The target is a Nudix hydrolase domain-containing protein from Streptomyces.

Target sequence: MASVGTPGLHDPGRLVGRDRAVGGEPVTNPGTHHPGTPLIARVLLTDATNRVLIVHTIGSVPRWILPGGLVDAQESPRAAARREVQEELGLDVEVGPLLTQEWTPPRTPGRRARLTFYFTGPQLSHEDVARIALQETEVDAMAWAERDRARELLPTTVALHVGGPLHAYSGSTYYFEHPPRREHDHLID

Starting minibinder sequence: MKRRRARFRASFGGRLREVEATLYDDGSVDTIYRLRARRNLPPVGSASSHAEVIAAARRVARRR

Here is the predicted structure of the unmutated complex.
Amino acid sequence: MASVGTPGLHDPGRLVGRDRAVGGEPVTNPGTHHPGTPLIARVLLTDATNRVLIVHTIGSVPRWILPGGLVDAQESPRAAARREVQEELGLDVEVGPLLTQEWTPPRTPGRRARLTFYFTGPQLSHEDVARIALQETEVDAMAWAERDRARELLPTTVALHVGGPLHAYSGSTYYFEHPPRREHDHLID
Amino acid sequence: MKRRRARFRASFGGRLREVEATLYDDGSVDTIYRLRARRNLPPVGSASSHAEVIAAARRVARRR
Repeated sequence: MASVGTPGLHDPGRLVGRDRAVGGEPVTNPGTHHPGTPLIARVLLTDATNRVLIVHTIGSVPRWILPGGLVDAQESPRAAARREVQEELGLDVEVGPLLTQEWTPPRTPGRRARLTFYFTGPQLSHEDVARIALQETEVDAMAWAERDRARELLPTTVALHVGGPLHAYSGSTYYFEHPPRREHDHLID
Repeated sequence: MKRRRARFRASFGGRLREVEATLYDDGSVDTIYRLRARRNLPPVGSASSHAEVIAAARRVARRR
């Protein structure tokens, strides 16, 4: 009765496809054995005067940043963007079109490269702005700033995606790849 | 372009916030809202909207 591991269409003691790859190689599923790349999702939110919302994080590297964060397992980047806005700001918003995909090489030894998705968000109503409830465990400030001021506060690489030449053709998605890292770059997740 | 600054405490969204406002000559205003308000800043009461915060910033800036 111990038919574990036998090639059968109906082996109920085994999860089909979990530890086996099509084509006969054991313990291979490309999705489970290949190095993963962390995904990050961020959202560009504005108010009625076209000022950009940025938040200041408390974590190990405090900084101004667009609302957002890491994409969870089995979560799409768009869903993560919506969830992070809910967590950080207490708002449930419709996340709009993708502006940019951004590749970032590793910053420190042992850290992985990452892919960041920058989405458009809605223009927030006055009522939405009044309802913002910052996630005090992660965020200690928010700012509504004209785009030039926002770019001064943001890390240089994030600032690229907040107004300026790259945004002159809004409505087009752009892939951006950062060059190999210099020690003074401000790109940190 | 000349810039004026105002720093004050206001209740906004039901929470006490420190506000730093930068007022530009063209009438536009940038704002920073911080969760922890320093006690030595002037209080300006509650505000039910971002526009009321901006109005408060203009009043504080005039007192300088």

Every structure and outcome here is a computed prediction, and none has been tested in the laboratory.

## Step 1

What does R5E + Y33K do to the starting design?

Result: The pair is predicted to impair binding severely. In the binder's first strand, Arg5 lies near the target's like-charged Arg149. In the third strand, Tyr33 rests on the target's Met142 and forms a backbone hydrogen bond with it. The variant cannot be placed reliably on the target. Glutamate should ease the charge repulsion, so swapping an aromatic ring for lysine is the likelier problem, although neither change is tested alone.

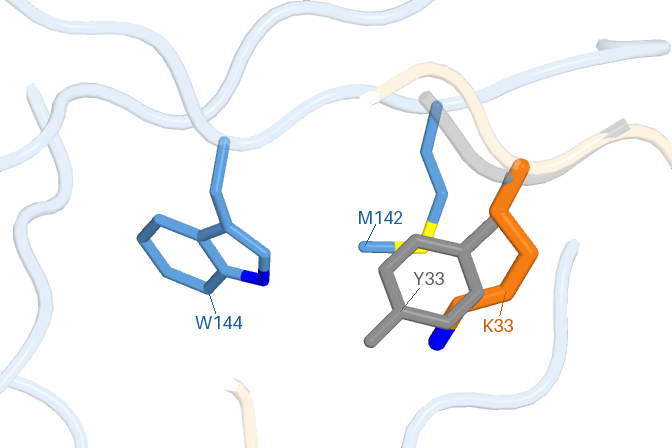
Y33K beside Met142 and Trp144, with the old side chain in gray, the new one in orange and target residues in blue. Throughout, dashed lines are the polar contacts of just the one model drawn; the text counts only contacts that most of the models share.

## Step 2

What is the effect of S28T, in the third strand?

Result: This change is expected to enhance affinity. Serine and threonine both hydrogen-bond to the target's Arg51, so the contacts do not explain the gain. Threonine keeps the hydroxyl and adds a branch that generally suits strands, which may steady this one. S28T joins the parent sequence.

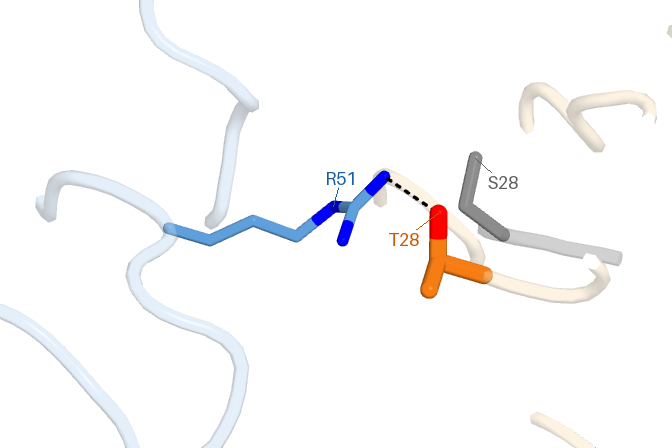
S28T with the target's Arg51.

## Step 3

How does Y33G + R34L fare?

Result: The predicted effect is strongly negative. In the parent sequence, these third-strand neighbours lie against the target's Met142 and Ala141, respectively. The variant has no dependable bound position. Glycine removes the ring and makes the backbone more flexible, which could loosen the strand pairing, though Leu34 may also contribute.

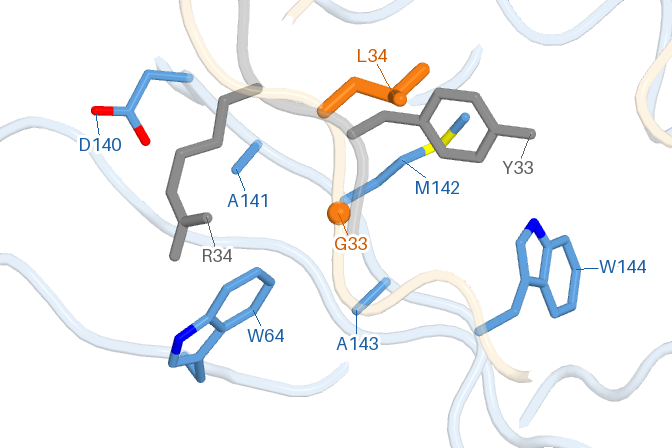
Y33G + R34L overlaid on the parent's pose, with target residues Trp64 and Asp140 to Trp144.

## Step 4

What happens with R3K + H50F?

Result: The variant scores below the parent sequence. Arg3, in the first strand, only grazes the target's Glu152, and lysine makes no lasting contact. His50, in the binder's helix, sits against the target's Val129 and Trp144, while phenylalanine keeps only Trp144. The binder's Asp30 also stops packing against the target's Arg149. The larger ring may fit poorly, but its effect cannot be separated from that of R3K.

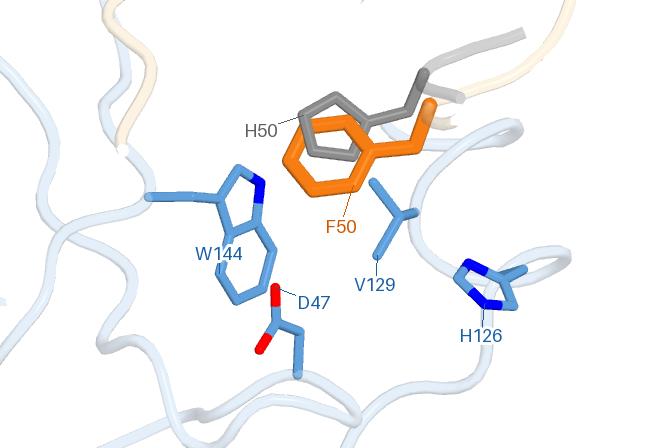
H50F among the target's Asp47, His126, Val129 and Trp144.

## Step 5

How does R3K + Y24N compare with the parent sequence?

Result: It is predicted to weaken binding sharply. Tyr24, in the second strand, lies against the target's Glu146, while Arg3 is peripheral. No convincing complex emerges for the variant. Asparagine is smaller than tyrosine and less suited to strands, so it may cost packing or fold stability, but R3K could share responsibility.

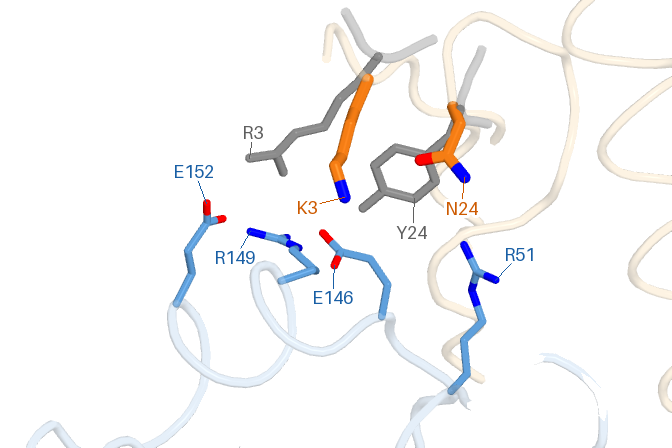
R3K + Y24N overlaid on the parent's pose, with the target's Arg51, Glu146, Arg149 and Glu152.

## Step 6

What comes of V29A + L35I?

Result: The pair is expected to enhance affinity greatly. Third-strand position 29 keeps its backbone hydrogen bond to the target's Arg51. In the following loop, Ile35 retains leucine's packing against the target's Glu136 and Asp140 and its backbone bond to Asp140. It also reaches the target's Leu134, which leucine touches in the starting design but not in the parent sequence.

Elsewhere, the binder's Tyr33 gains contact with the target's Trp144, and Arg15 trades a salt bridge to the target's Glu136 for packing on Ala133. The binder may sit more snugly, though neither change can take sole credit. Both enter the parent sequence.

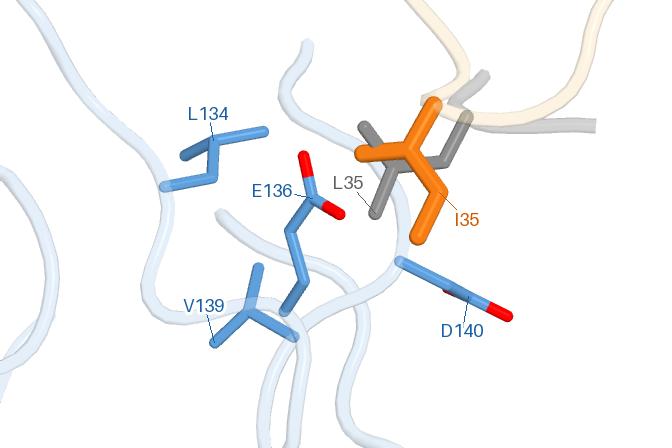
L35I with the target's Leu134, Glu136, Val139 and Asp140.

## Step 7

What does R15H + Y33I do?

Result: The variant scores far below the parent sequence. In the second strand, His15 loses arginine's contact with the target's Ala133. Ile33 keeps the backbone bond and packing with the target's Met142 but misses Trp144. The binder's His50 also shifts from the target's Val129 to Arg51. Both new side chains are shorter, and lost reach at either site could explain the drop.

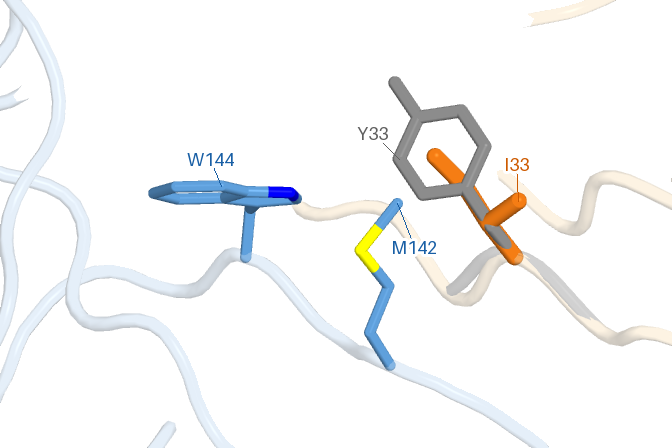
Y33I beside the target's Met142 and Trp144.

## Step 8

What is the outcome of Y33F + A51D?

Result: Predicted binding is essentially unchanged, and the parent sequence stays. Phe33 preserves tyrosine's contacts with the target's Met142 and Trp144, suggesting that the hydroxyl is dispensable. In the helix, the binder's Ala51 has no stable target contact, and aspartate merely brushes the target's His126. The binder's His50 again moves from the target's Val129 to Arg51, so that shift alone seems a poor explanation for step 7.

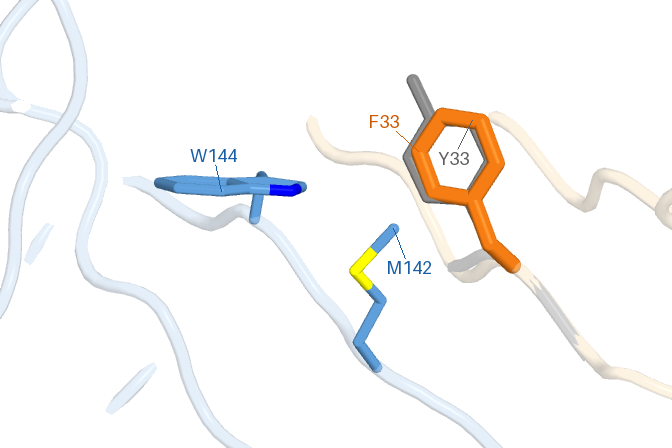
Y33F beside the target's Met142 and Trp144.

## Step 9

How does T31I + H50L fare?

Result: The pair is predicted to impair binding heavily. Ile31, in the third strand, keeps threonine's backbone bond to the target's Trp144. Leu50 packs against the target's Asp47, Val129 and Trp144, as histidine does in the parent sequence. The binder's Thr28 even gains contact with the target's Glu146. These contacts leave the loss unexplained.

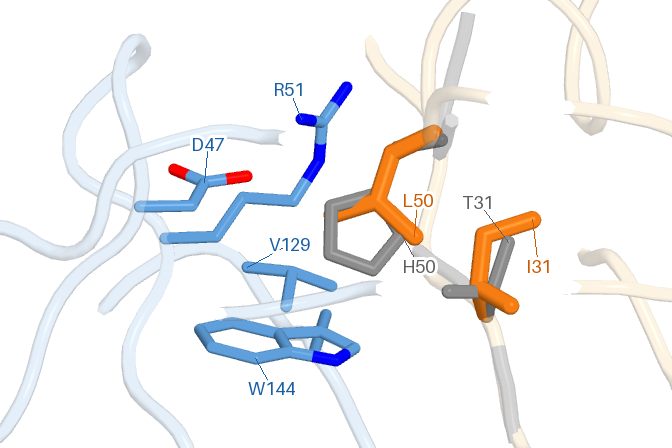
T31I + H50L with the target's Asp47, Arg51, Val129 and Trp144.

## Step 10

What follows from A29E + S48D?

Result: The predicted effect is markedly negative. Glu29 keeps the backbone bond to the target's Arg51 and adds a salt bridge to it. In the loop before the helix, Ser48 skims the target's His126 and Ala130, and aspartate skims only Ala130.

The binder's Ile32 gains packing on the target's Ala143, but Arg15 loses the target's Ala133, and both Tyr33 and His50 lose its Trp144. One or both acidic side chains may displace the binder, costing more than the salt bridge repays.

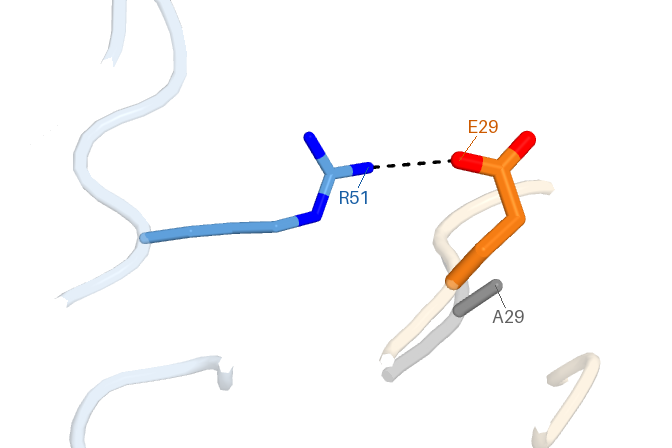
A29E with the target's Arg51.

## Step 11

What effect does Y24Q have?

Result: The variant scores about level with the parent sequence and is not adopted. Here Tyr24 only grazes the target's Arg149, and glutamine lightly touches its Arg51 and Glu146. The binder's His50 and Ala51 gain contacts with the target's His126, without a net benefit. The ring at 24 appears unnecessary in this parent, so step 5 may reflect asparagine itself, R3K or the earlier background.

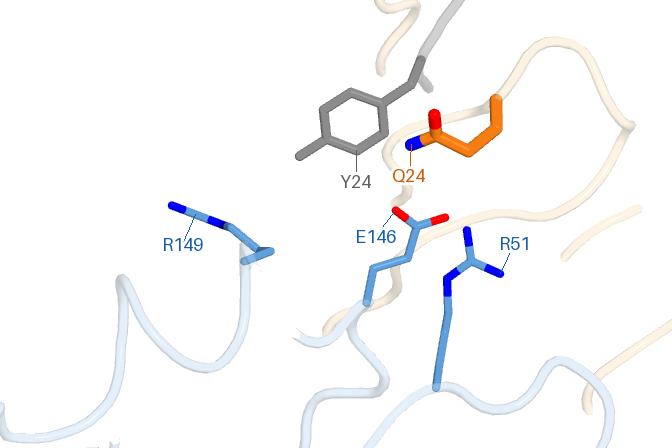
Y24Q near the target's Arg51, Glu146 and Arg149.

## Step 12

What happens with R17I + T31I?

Result: The pair is expected to reduce affinity substantially. Arg17, in the second strand, forms a salt bridge with the target's Glu136 that uncharged isoleucine cannot make. The binder's Arg15 takes over that bridge but leaves the target's Ala133. Ile31 keeps its backbone bond to the target's Trp144, while Ile32 and His50 gain packing on the target's Ala143 and His126, respectively. The rearranged arginine contacts may matter, but T31I could contribute too.

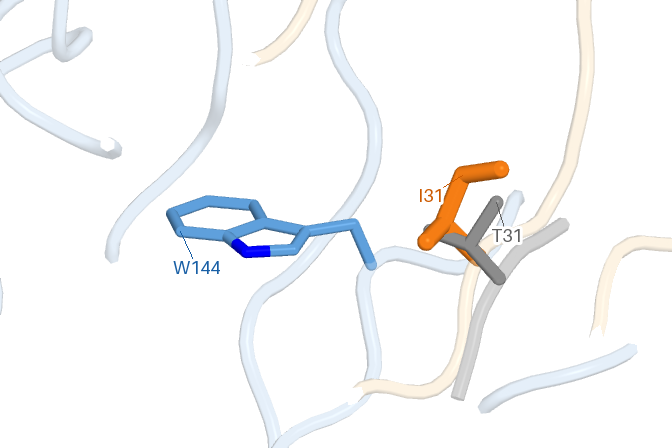
T31I beside the target's Trp144.

## Step 13

What does T31I do alone?

Result: It is predicted to weaken binding. The backbone bond to the target's Trp144 persists, so the contacts offer no cause. Isoleucine replaces threonine's hydroxyl with extra nonpolar bulk, which may suit the local fold less well. T31I probably accounts for part of the larger losses in steps 9 and 12.

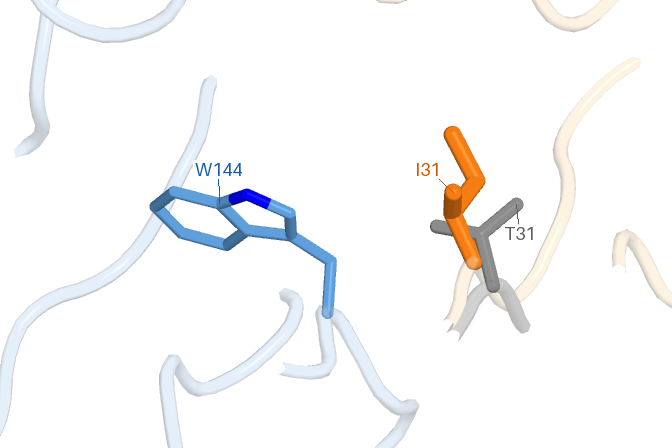
T31I with the target's Trp144.

## Step 14

How does Y33F + H50L compare with the parent sequence?

Result: The combination is predicted to improve binding. Phe33 holds the same contacts with the target's Met142 and Trp144, and Leu50 the same with its Asp47, Val129 and Trp144. Less polar side chains may better suit this largely hydrophobic patch. The neutral step 8 points toward leucine as the source of the gain, but it is never tested alone and fares badly alongside T31I. Both changes pass into the parent sequence.

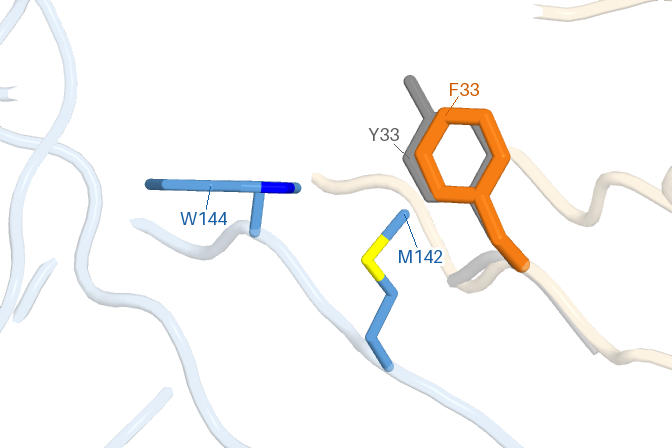
Y33F against the target's Met142 and Trp144.

## Step 15

What is the effect of F12Y + I35F?

Result: The variant scores far below the parent sequence. Phe12, in the first strand, lies against the target's Val129, Ala130 and Met142, and tyrosine keeps only Val129. Phe35 still touches the target's Glu136 and Asp140 but loses Leu134 and the backbone bond to Asp140. The binder's Arg15 and Ser49 also lose the target's Ala133 and His126, respectively. Added bulk at either changed site may push the surfaces apart.

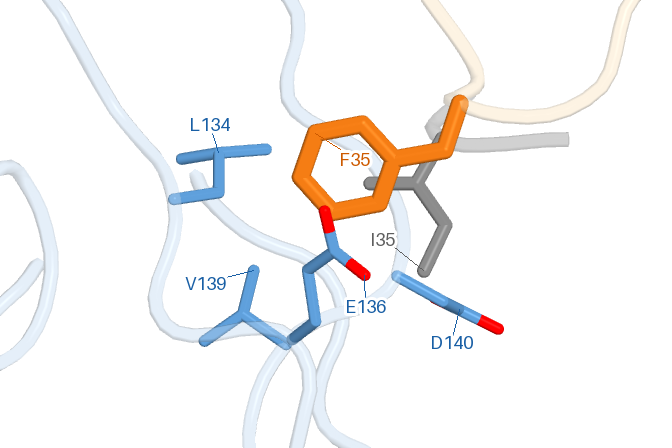
I35F among the target's Leu134, Glu136, Val139 and Asp140.

## Step 16

What does F12L do?

Result: The predicted effect is neutral, and Phe12 is retained. Leucine keeps contact with the target's Ala130 while giving up Val129 and Met142. A smaller hydrophobic side chain seems sufficient, which suggests that thinner packing at position 12 does not by itself explain step 15.

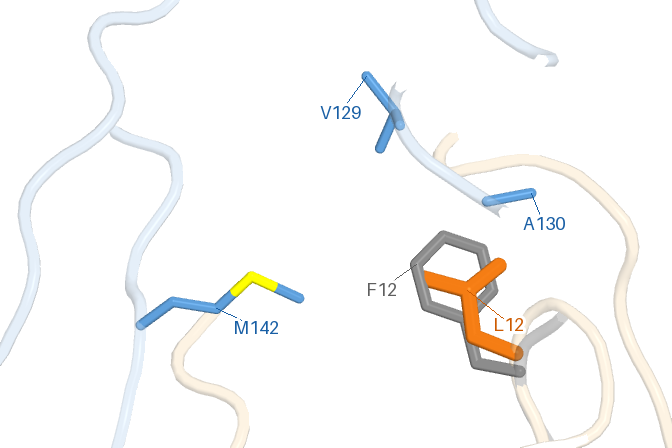
F12L near the target's Val129, Ala130 and Met142.

## Step 17

How does I35R fare?

Result: This change is expected to reduce affinity drastically. Ile35 nestles against the target's Leu134, Glu136 and Asp140, whereas the arginine variant has no trustworthy bound arrangement. Despite the two acidic neighbours, the site appears to need compact nonpolar packing, which a long, charged side chain supplies poorly.

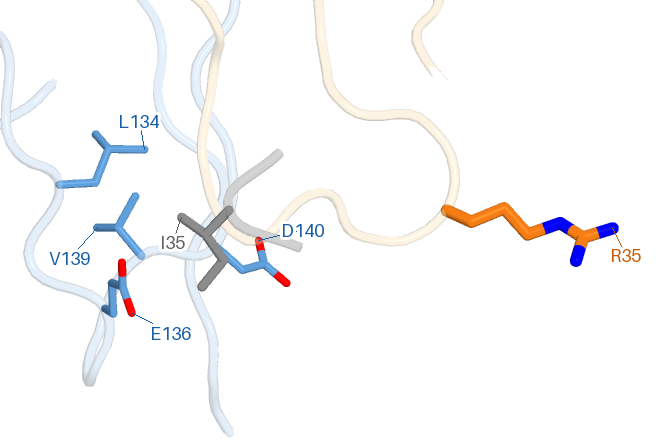
I35R overlaid on the parent's pose, with the target's Leu134, Glu136, Val139 and Asp140.

## What does this target want from a binder?

The best design comes from step 14 and carries S28T + V29A + Y33F + L35I + H50L. It is predicted to bind far more strongly than the starting design, with a confidently modelled interface.

Final sequence: MKRRRARFRASFGGRLREVEATLYDDGTADTIFRIRARRNLPPVGSASSLAEVIAAARRVARRR

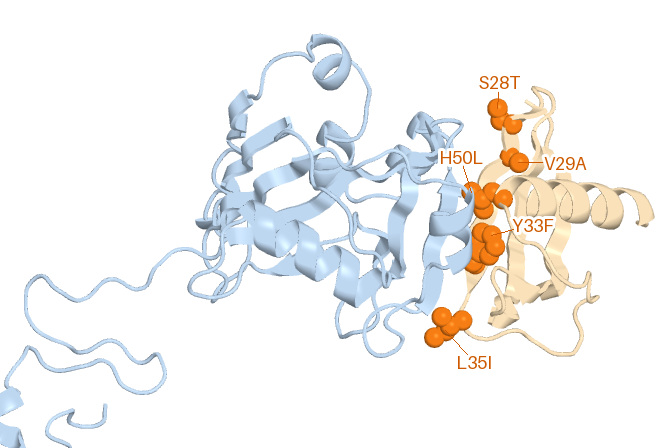
The final complex, with the target in pale blue, the binder in pale orange and side chains that differ from the start as orange spheres.

The predictions favor a binder strand and loop that pair with the target's backbone, joining binder positions 31, 33 and 35 to Trp144, Met142 and Asp140, respectively. Along this stretch they prefer threonine over isoleucine at 31, an aromatic ring at 33 and a branched aliphatic residue at 35, with isoleucine in the best design. Leucine at 50, paired with Phe33, covers the target's Val129 and Trp144, and position 12 accepts phenylalanine or leucine.

At the polar end, the predictions favor threonine at 28, with alanine beside it at 29. In the final model, the binder's Thr28 hydrogen-bonds to the target's Arg149, and Asp30 forms a salt bridge with it. Asp30 and Ile32, which rests on the target's Trp64, are never varied, so their importance is inferred from contacts alone.

The clearest changes to avoid are arginine at 35 and isoleucine at 31. Evidence from paired changes also argues against nonaromatic residues at 33, phenylalanine at 35 or 50, acidic residues at 29 and 48, and replacing Arg15 or Arg17. Across these predictions, preserving backbone pairing and close hydrophobic packing appears to matter more than adding complementary charges.